# Reshaping a minibinder for a YwqK family antitoxin

The target was a bacterial toxin-antitoxin system YwqK family antitoxin.

Target sequence: MVTNLKRPAIMKGYIFLAMLVLMSCGKEVIITEEEIKPDMYYVRNDVDPFTGTCKVVFSDTNLLKEKFQFRKGILEGEAAAYYHGGNLRWKGHYKNGSCAGKWEYWDQHGNKVIEANYSNDTLTGPYYSWYSNGLMKEKGQFCQNSRTGRWISYNETGQVISETIY

Starting minibinder: DEEDESLVDSLFGIVAFRLTHALIDESRDPAKGLGVVGRIFKLMVEMRQTKDPARKREIFREIERLLSSSDSFSPSAVEELLDFARRL

Every structure and binding effect here came from computation, and none from experiment.

## 1. S10→L

We began in the binder's first helix with S10→L, a swap expected to enhance affinity. Serine had rested against the target's F50 and F70. As the pose shifted, leucine kept those partners and also reached the target's L22 and V29. A greasy side chain probably suited this greasy patch better than a small hydroxyl did. The variant became the incumbent.

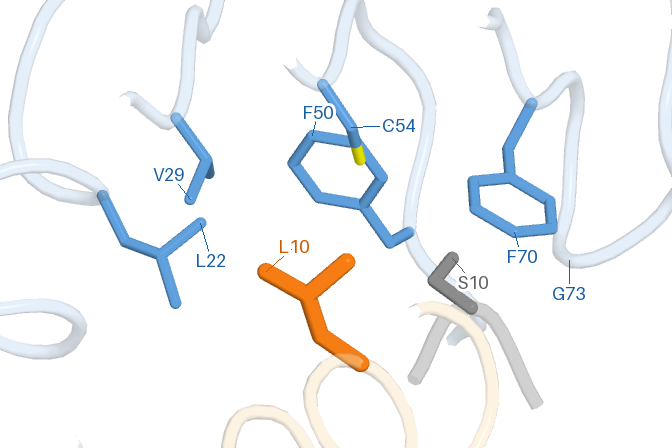
S10→L beside the target's L22, V29, F50 and F70, with the old side chain gray, the new one orange and target residues blue. Here and below, any dashes link polar atoms that lie close in one sampled model; some don't hold up in repeat predictions, and the text doesn't count them.

## 2. E5→T and R18→H

Pairing E5→T, in the binder's opening loop, with R18→H, in the first helix, made binding less likely by the model. Glutamate had touched the target's N45 and V47, while threonine found no lasting partner. Histidine replaced arginine's salt bridge to the target's E66 with a hydrogen bond, and lost its packing against E33, I36 and V56. Either swap could have been responsible, and neither was kept.

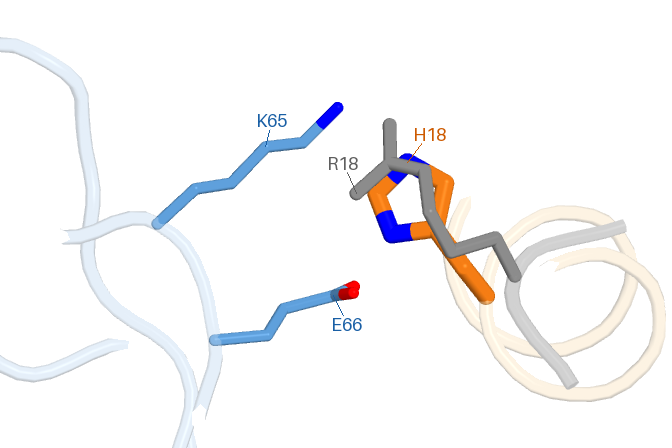
R18→H near the target's K65 and E66, with the old binder laid onto the new pose.

## 3. D9→P

Next came D9→P, just ahead of the first helix, and it was expected to reduce affinity. Aspartate had only grazed the target's N45 and V47, and proline only grazed G73, so these contacts explained little. Proline's rigid ring may have redirected the loop, since the pose moved and the binder's F17 left the target's L75. The incumbent stayed.

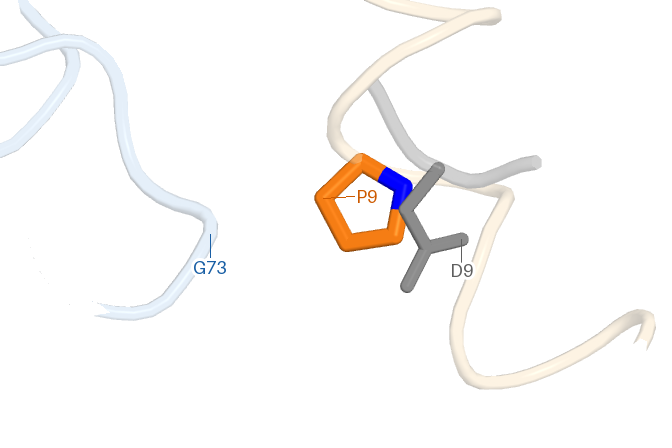
D9→P near the target's G73, with the old binder laid onto the new pose.

## 4. L10→F

With L10→F, the binder was less likely to bind, by the model. Phenylalanine still met the target's F50 and F70 and added C54, but it gave up L22 and V29. So hydrophobicity alone was apparently not enough: a branched side chain seemed to fit here better than a flat ring. Leucine remained.

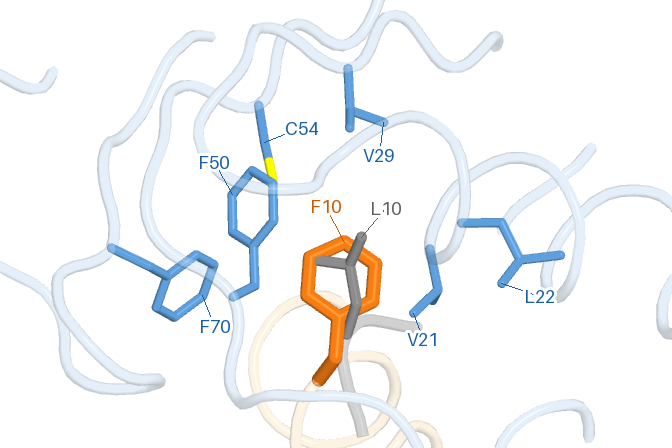
L10→F among the target's L22, V29, F50, C54 and F70.

## 5. V45→R

In the second helix, V45→R lowered the predicted affinity. Valine had no stable contact with the target, whereas arginine hydrogen-bonded to the target's S98 and the backbone of G97. But the pose shifted, separating the binder's F17 from the target's L75, and its R18 from E33 and V56. The new bonds may not have repaid that packing, and the swap was dropped.

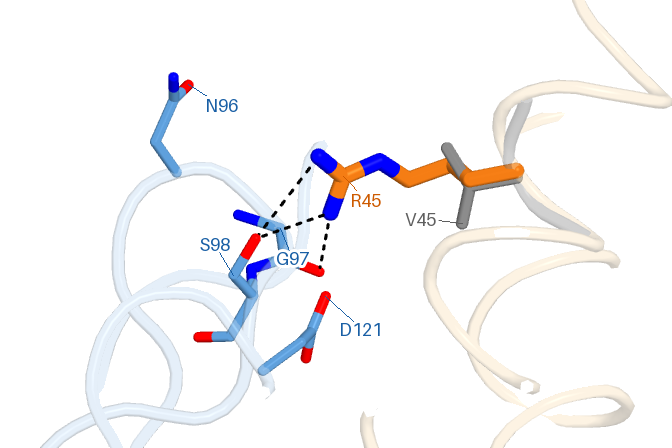
V45→R near the target's G97 and S98, with the old binder laid onto the new pose.

## 6. S6→G

Back in the opening loop, S6→G gave a variant more likely to bind, by the model. Serine had brushed the target's N45, V47 and D48, and glycine made no consistent contact. Perhaps its flexibility let the loop settle, or perhaps it helped that the shifted pose drew the binder's K51 away from the target's similarly charged R44. The contacts left the question open. This variant took over as the incumbent.

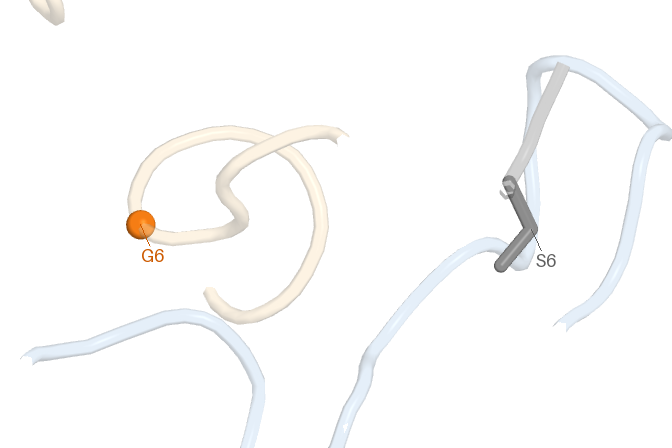
S6→G, with the old binder laid onto the new pose and no target residue close enough to draw.

## 7. R18→I

The swap R18→I was expected to reduce affinity. Arginine had packed against the target's V56 and formed a salt bridge with E66, despite the nearby positive charge of K65. Isoleucine touched E66 and F68 but could offer no charge. Histidine had lost the same bridge, which suggested that a long, positive side chain was worth having here. R18 stayed.

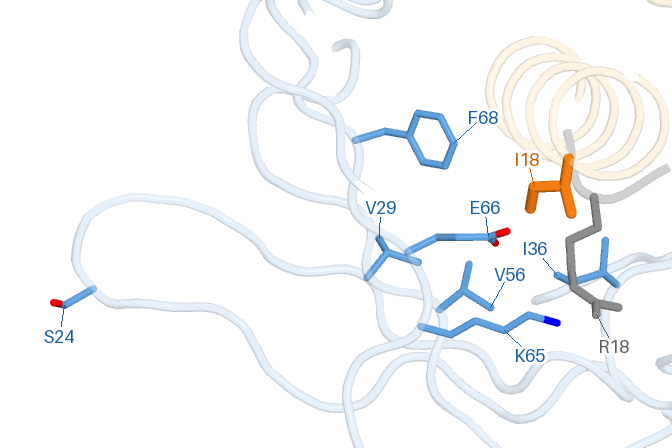
R18→I near the target's V56, K65, E66 and F68.

## 8. P30→H

At the start of the second helix, P30→H left the binder less likely to bind, by the model. Histidine lay against the target's Y105 and I114, just as proline had, although the binder's neighboring A31 lost I114. Proline often suits the beginning of a helix, so backbone shape may have mattered more than the partners. The incumbent stood.

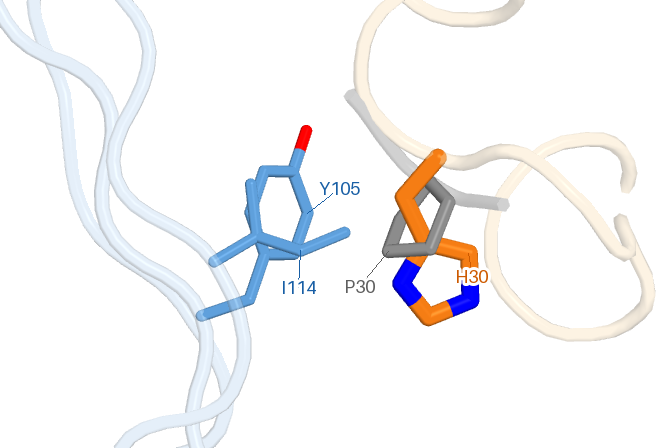
P30→H against the target's Y105 and I114.

## 9. D4→P and R48→Y

Together, D4→P in the opening loop and R48→Y in the second helix were expected to enhance affinity. Neither old residue had held a steady contact. Proline now packed against the target's I74, while tyrosine merely skimmed R44. In the new pose, the binder's L7 made a backbone hydrogen bond with the target's G73, and its V8 settled against P49. That anchoring of the loop plausibly helped, though we could not divide the credit between the swaps. Both entered the new incumbent.

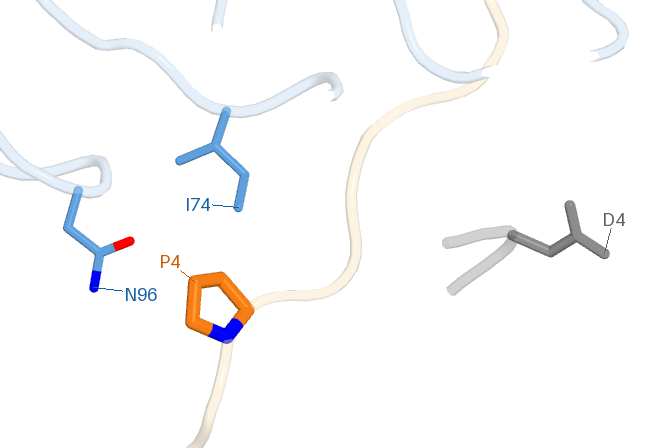
D4→P near the target's I74 and N96, with the old binder laid onto the new pose.

## 10. G35→K

For G35→K, in the second helix, the model made binding less likely. Glycine had scarcely met the target's Y118 and D121. Lysine reached L123, F142 and N145, hydrogen-bonding with the last. Yet the pose moved, and the binder's L7 and V8 came away from the target's G73 and P49. A local gain had perhaps cost the loop its anchoring, and glycine was retained.

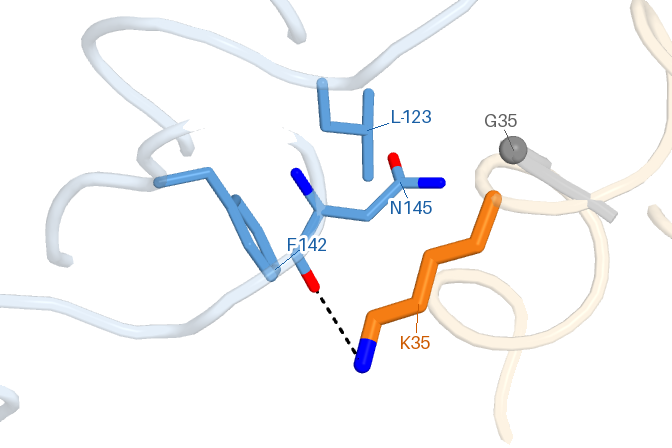
G35→K near the target's L123, F142 and N145, with the old binder laid onto the new pose.

## 11. L10→K and R87→S

Combining L10→K with R87→S, in the fourth helix, was expected to reduce affinity sharply. In the incumbent, leucine sat among the target's M19, V29, F50 and F70, and arginine hydrogen-bonded to the backbone of P38. The variant could not be placed on the target with confidence, so there were no new contacts to read. Burying a charge in that hydrophobic patch was a plausible cause, but the serine may have contributed. Both swaps were discarded.

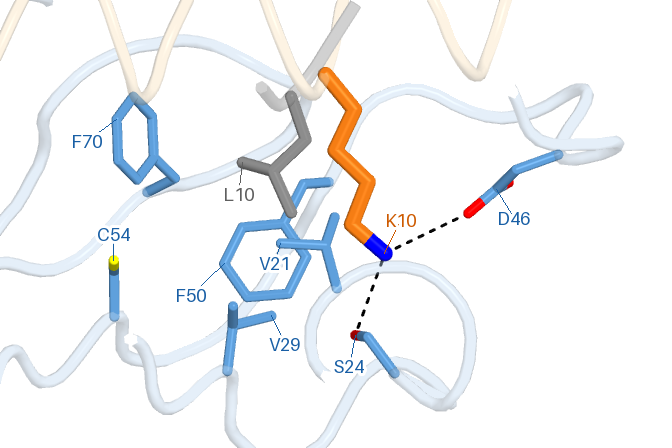
L10→K with the target's V29, D46, F50 and F70.

## 12. P30→D

A single swap, P30→D, made the binder far less likely to bind, by the model. Proline had packed against the target's Y105 and I114, and with aspartate no reliable pose emerged. Like histidine, aspartate removed proline's backbone constraint, but it also brought a negative charge to a largely nonpolar surface, which might explain the steeper fall. The incumbent kept P30.

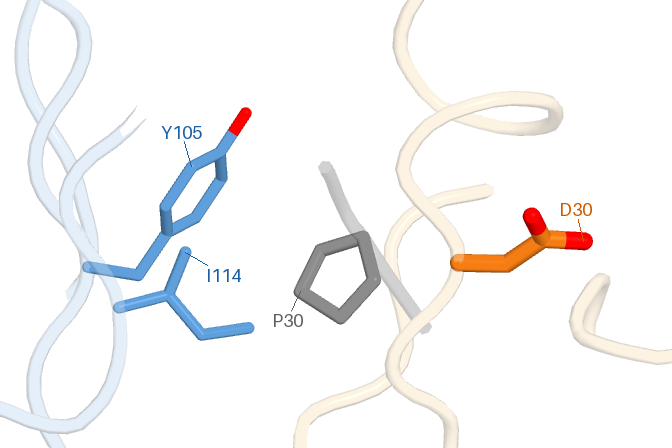
P30→D near the target's Y105 and I114, with the variant laid onto the earlier design's pose.

## 13. V15→I and F41→R

With V15→I in the first helix and F41→R in the second, predicted affinity fell a long way. Isoleucine kept valine's contact with the target's I36 but traded Y42 for P38. Arginine kept phenylalanine's contact with L75, lost F70 and hydrogen-bonded to the backbone of G97. The binder's opening loop also slipped. Replacing an aromatic ring with a charge was the more drastic chemistry, but neither swap was tested alone, and neither was carried forward.

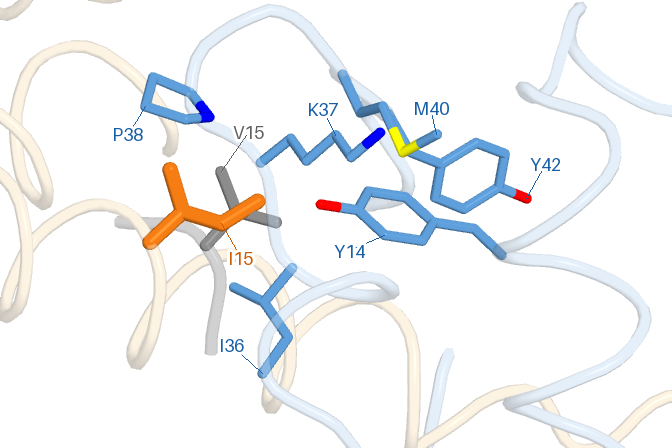
V15→I among the target's I36, P38 and Y42.

## 14. F17→S

Midway along the first helix, F17→S was expected to reduce affinity greatly. Phenylalanine had spanned the target's F68, L75 and W90. Serine held on to F68 and hydrogen-bonded to Y94, but lost the others, and the opening loop again left its anchors. A small polar group probably could not fill the space the ring had occupied. The incumbent was unchanged.

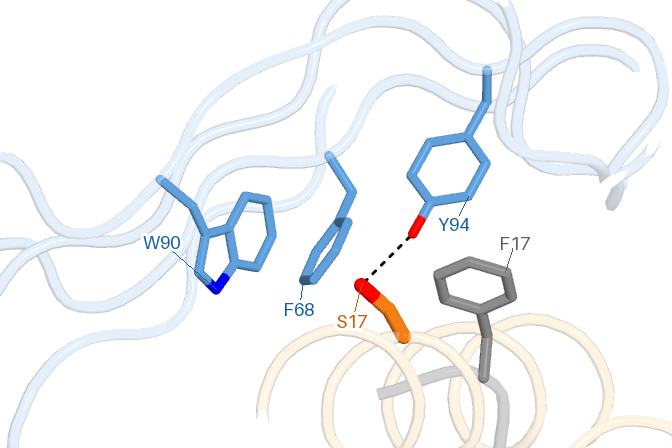
F17→S near the target's F68, W90 and Y94, with the old binder laid onto the new pose.

## 15. I24→D and L34→R

By the model, I24→D in the first helix with L34→R in the second made binding much less likely. Aspartate lost isoleucine's packing against the target's W90. Arginine retained leucine's partners, C99, W103 and Y118, and added W90, while the opening loop came loose. Each swap introduced a charge where a hydrophobic residue had met aromatic rings, so either might have hurt. Neither was adopted.

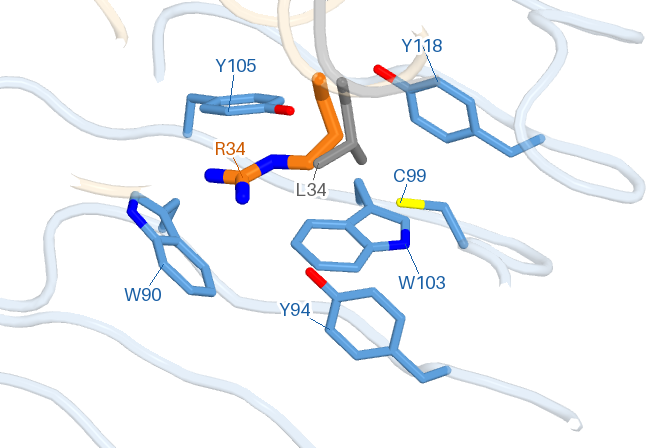
L34→R among the target's W90, C99, W103 and Y118.

## 16. G35→K and V45→R

Bringing G35→K and V45→R together in the second helix caused a large drop in expected affinity. Where glycine and valine had offered little contact, lysine again reached the target's L123, F142 and N145, and arginine now hydrogen-bonded to the backbone of G73. The binder's L7 lost its own bond to that glycine, and its V8 left P49. Each swap had been unfavorable alone, and their costs seemed to accumulate. The incumbent held.

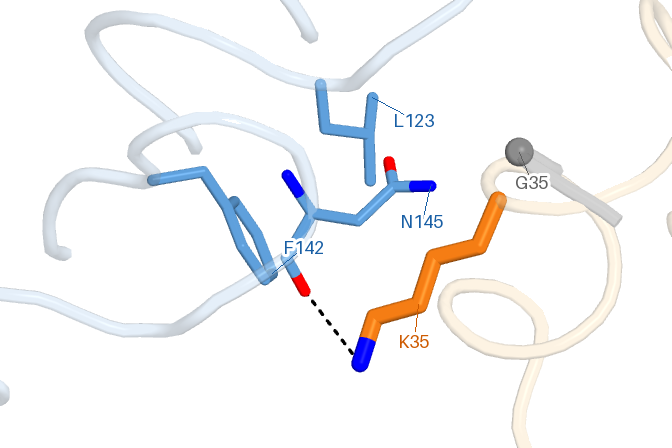
G35→K near the target's L123, F142 and N145, with the old binder laid onto the new pose.

## What the target wanted

The best design was variant 9, carrying D4→P, S6→G, S10→L and R48→Y. By the model, it was far more likely to bind than the starting design, and its interface was confidently predicted.

Final sequence: DEEPEGLVDLLFGIVAFRLTHALIDESRDPAKGLGVVGRIFKLMVEMYQTKDPARKREIFREIERLLSSSDSFSPSAVEELLDFARRL

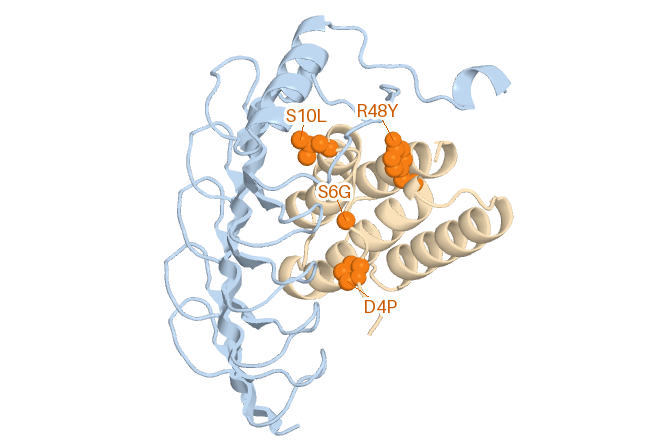
The final complex, with the target pale blue, the binder pale orange and side chains that differ from the start as orange spheres.

So what did the predictions favor? In the binder's first helix, they favored leucine at position 10, against the target's M19, V29, F50 and F70, and an aromatic ring at 17, against F68, L75 and W90. Among that packing, they preferred arginine at 18, which in the final pose formed salt bridges with the target's E33 and E66. The binder's L11, I14, H21 and D25 also lined the interface, but were never varied.

In the second helix, they favored proline at 30, against the target's Y105 and I114. Hydrophobic residues at binder positions 24, 34 and 41 looked worth keeping too, though those were changed only in pairs. The preferred opening loop carried P4 and G6, and lay against the target's P49, G73 and I74.

The predictions argued against putting charges on the hydrophobic contacts, shrinking the binder's F17, placing proline at 9, or adding long basic side chains at 35 and 45. New contacts alone did not raise predicted affinity when they came at the expense of those already holding the binder in place.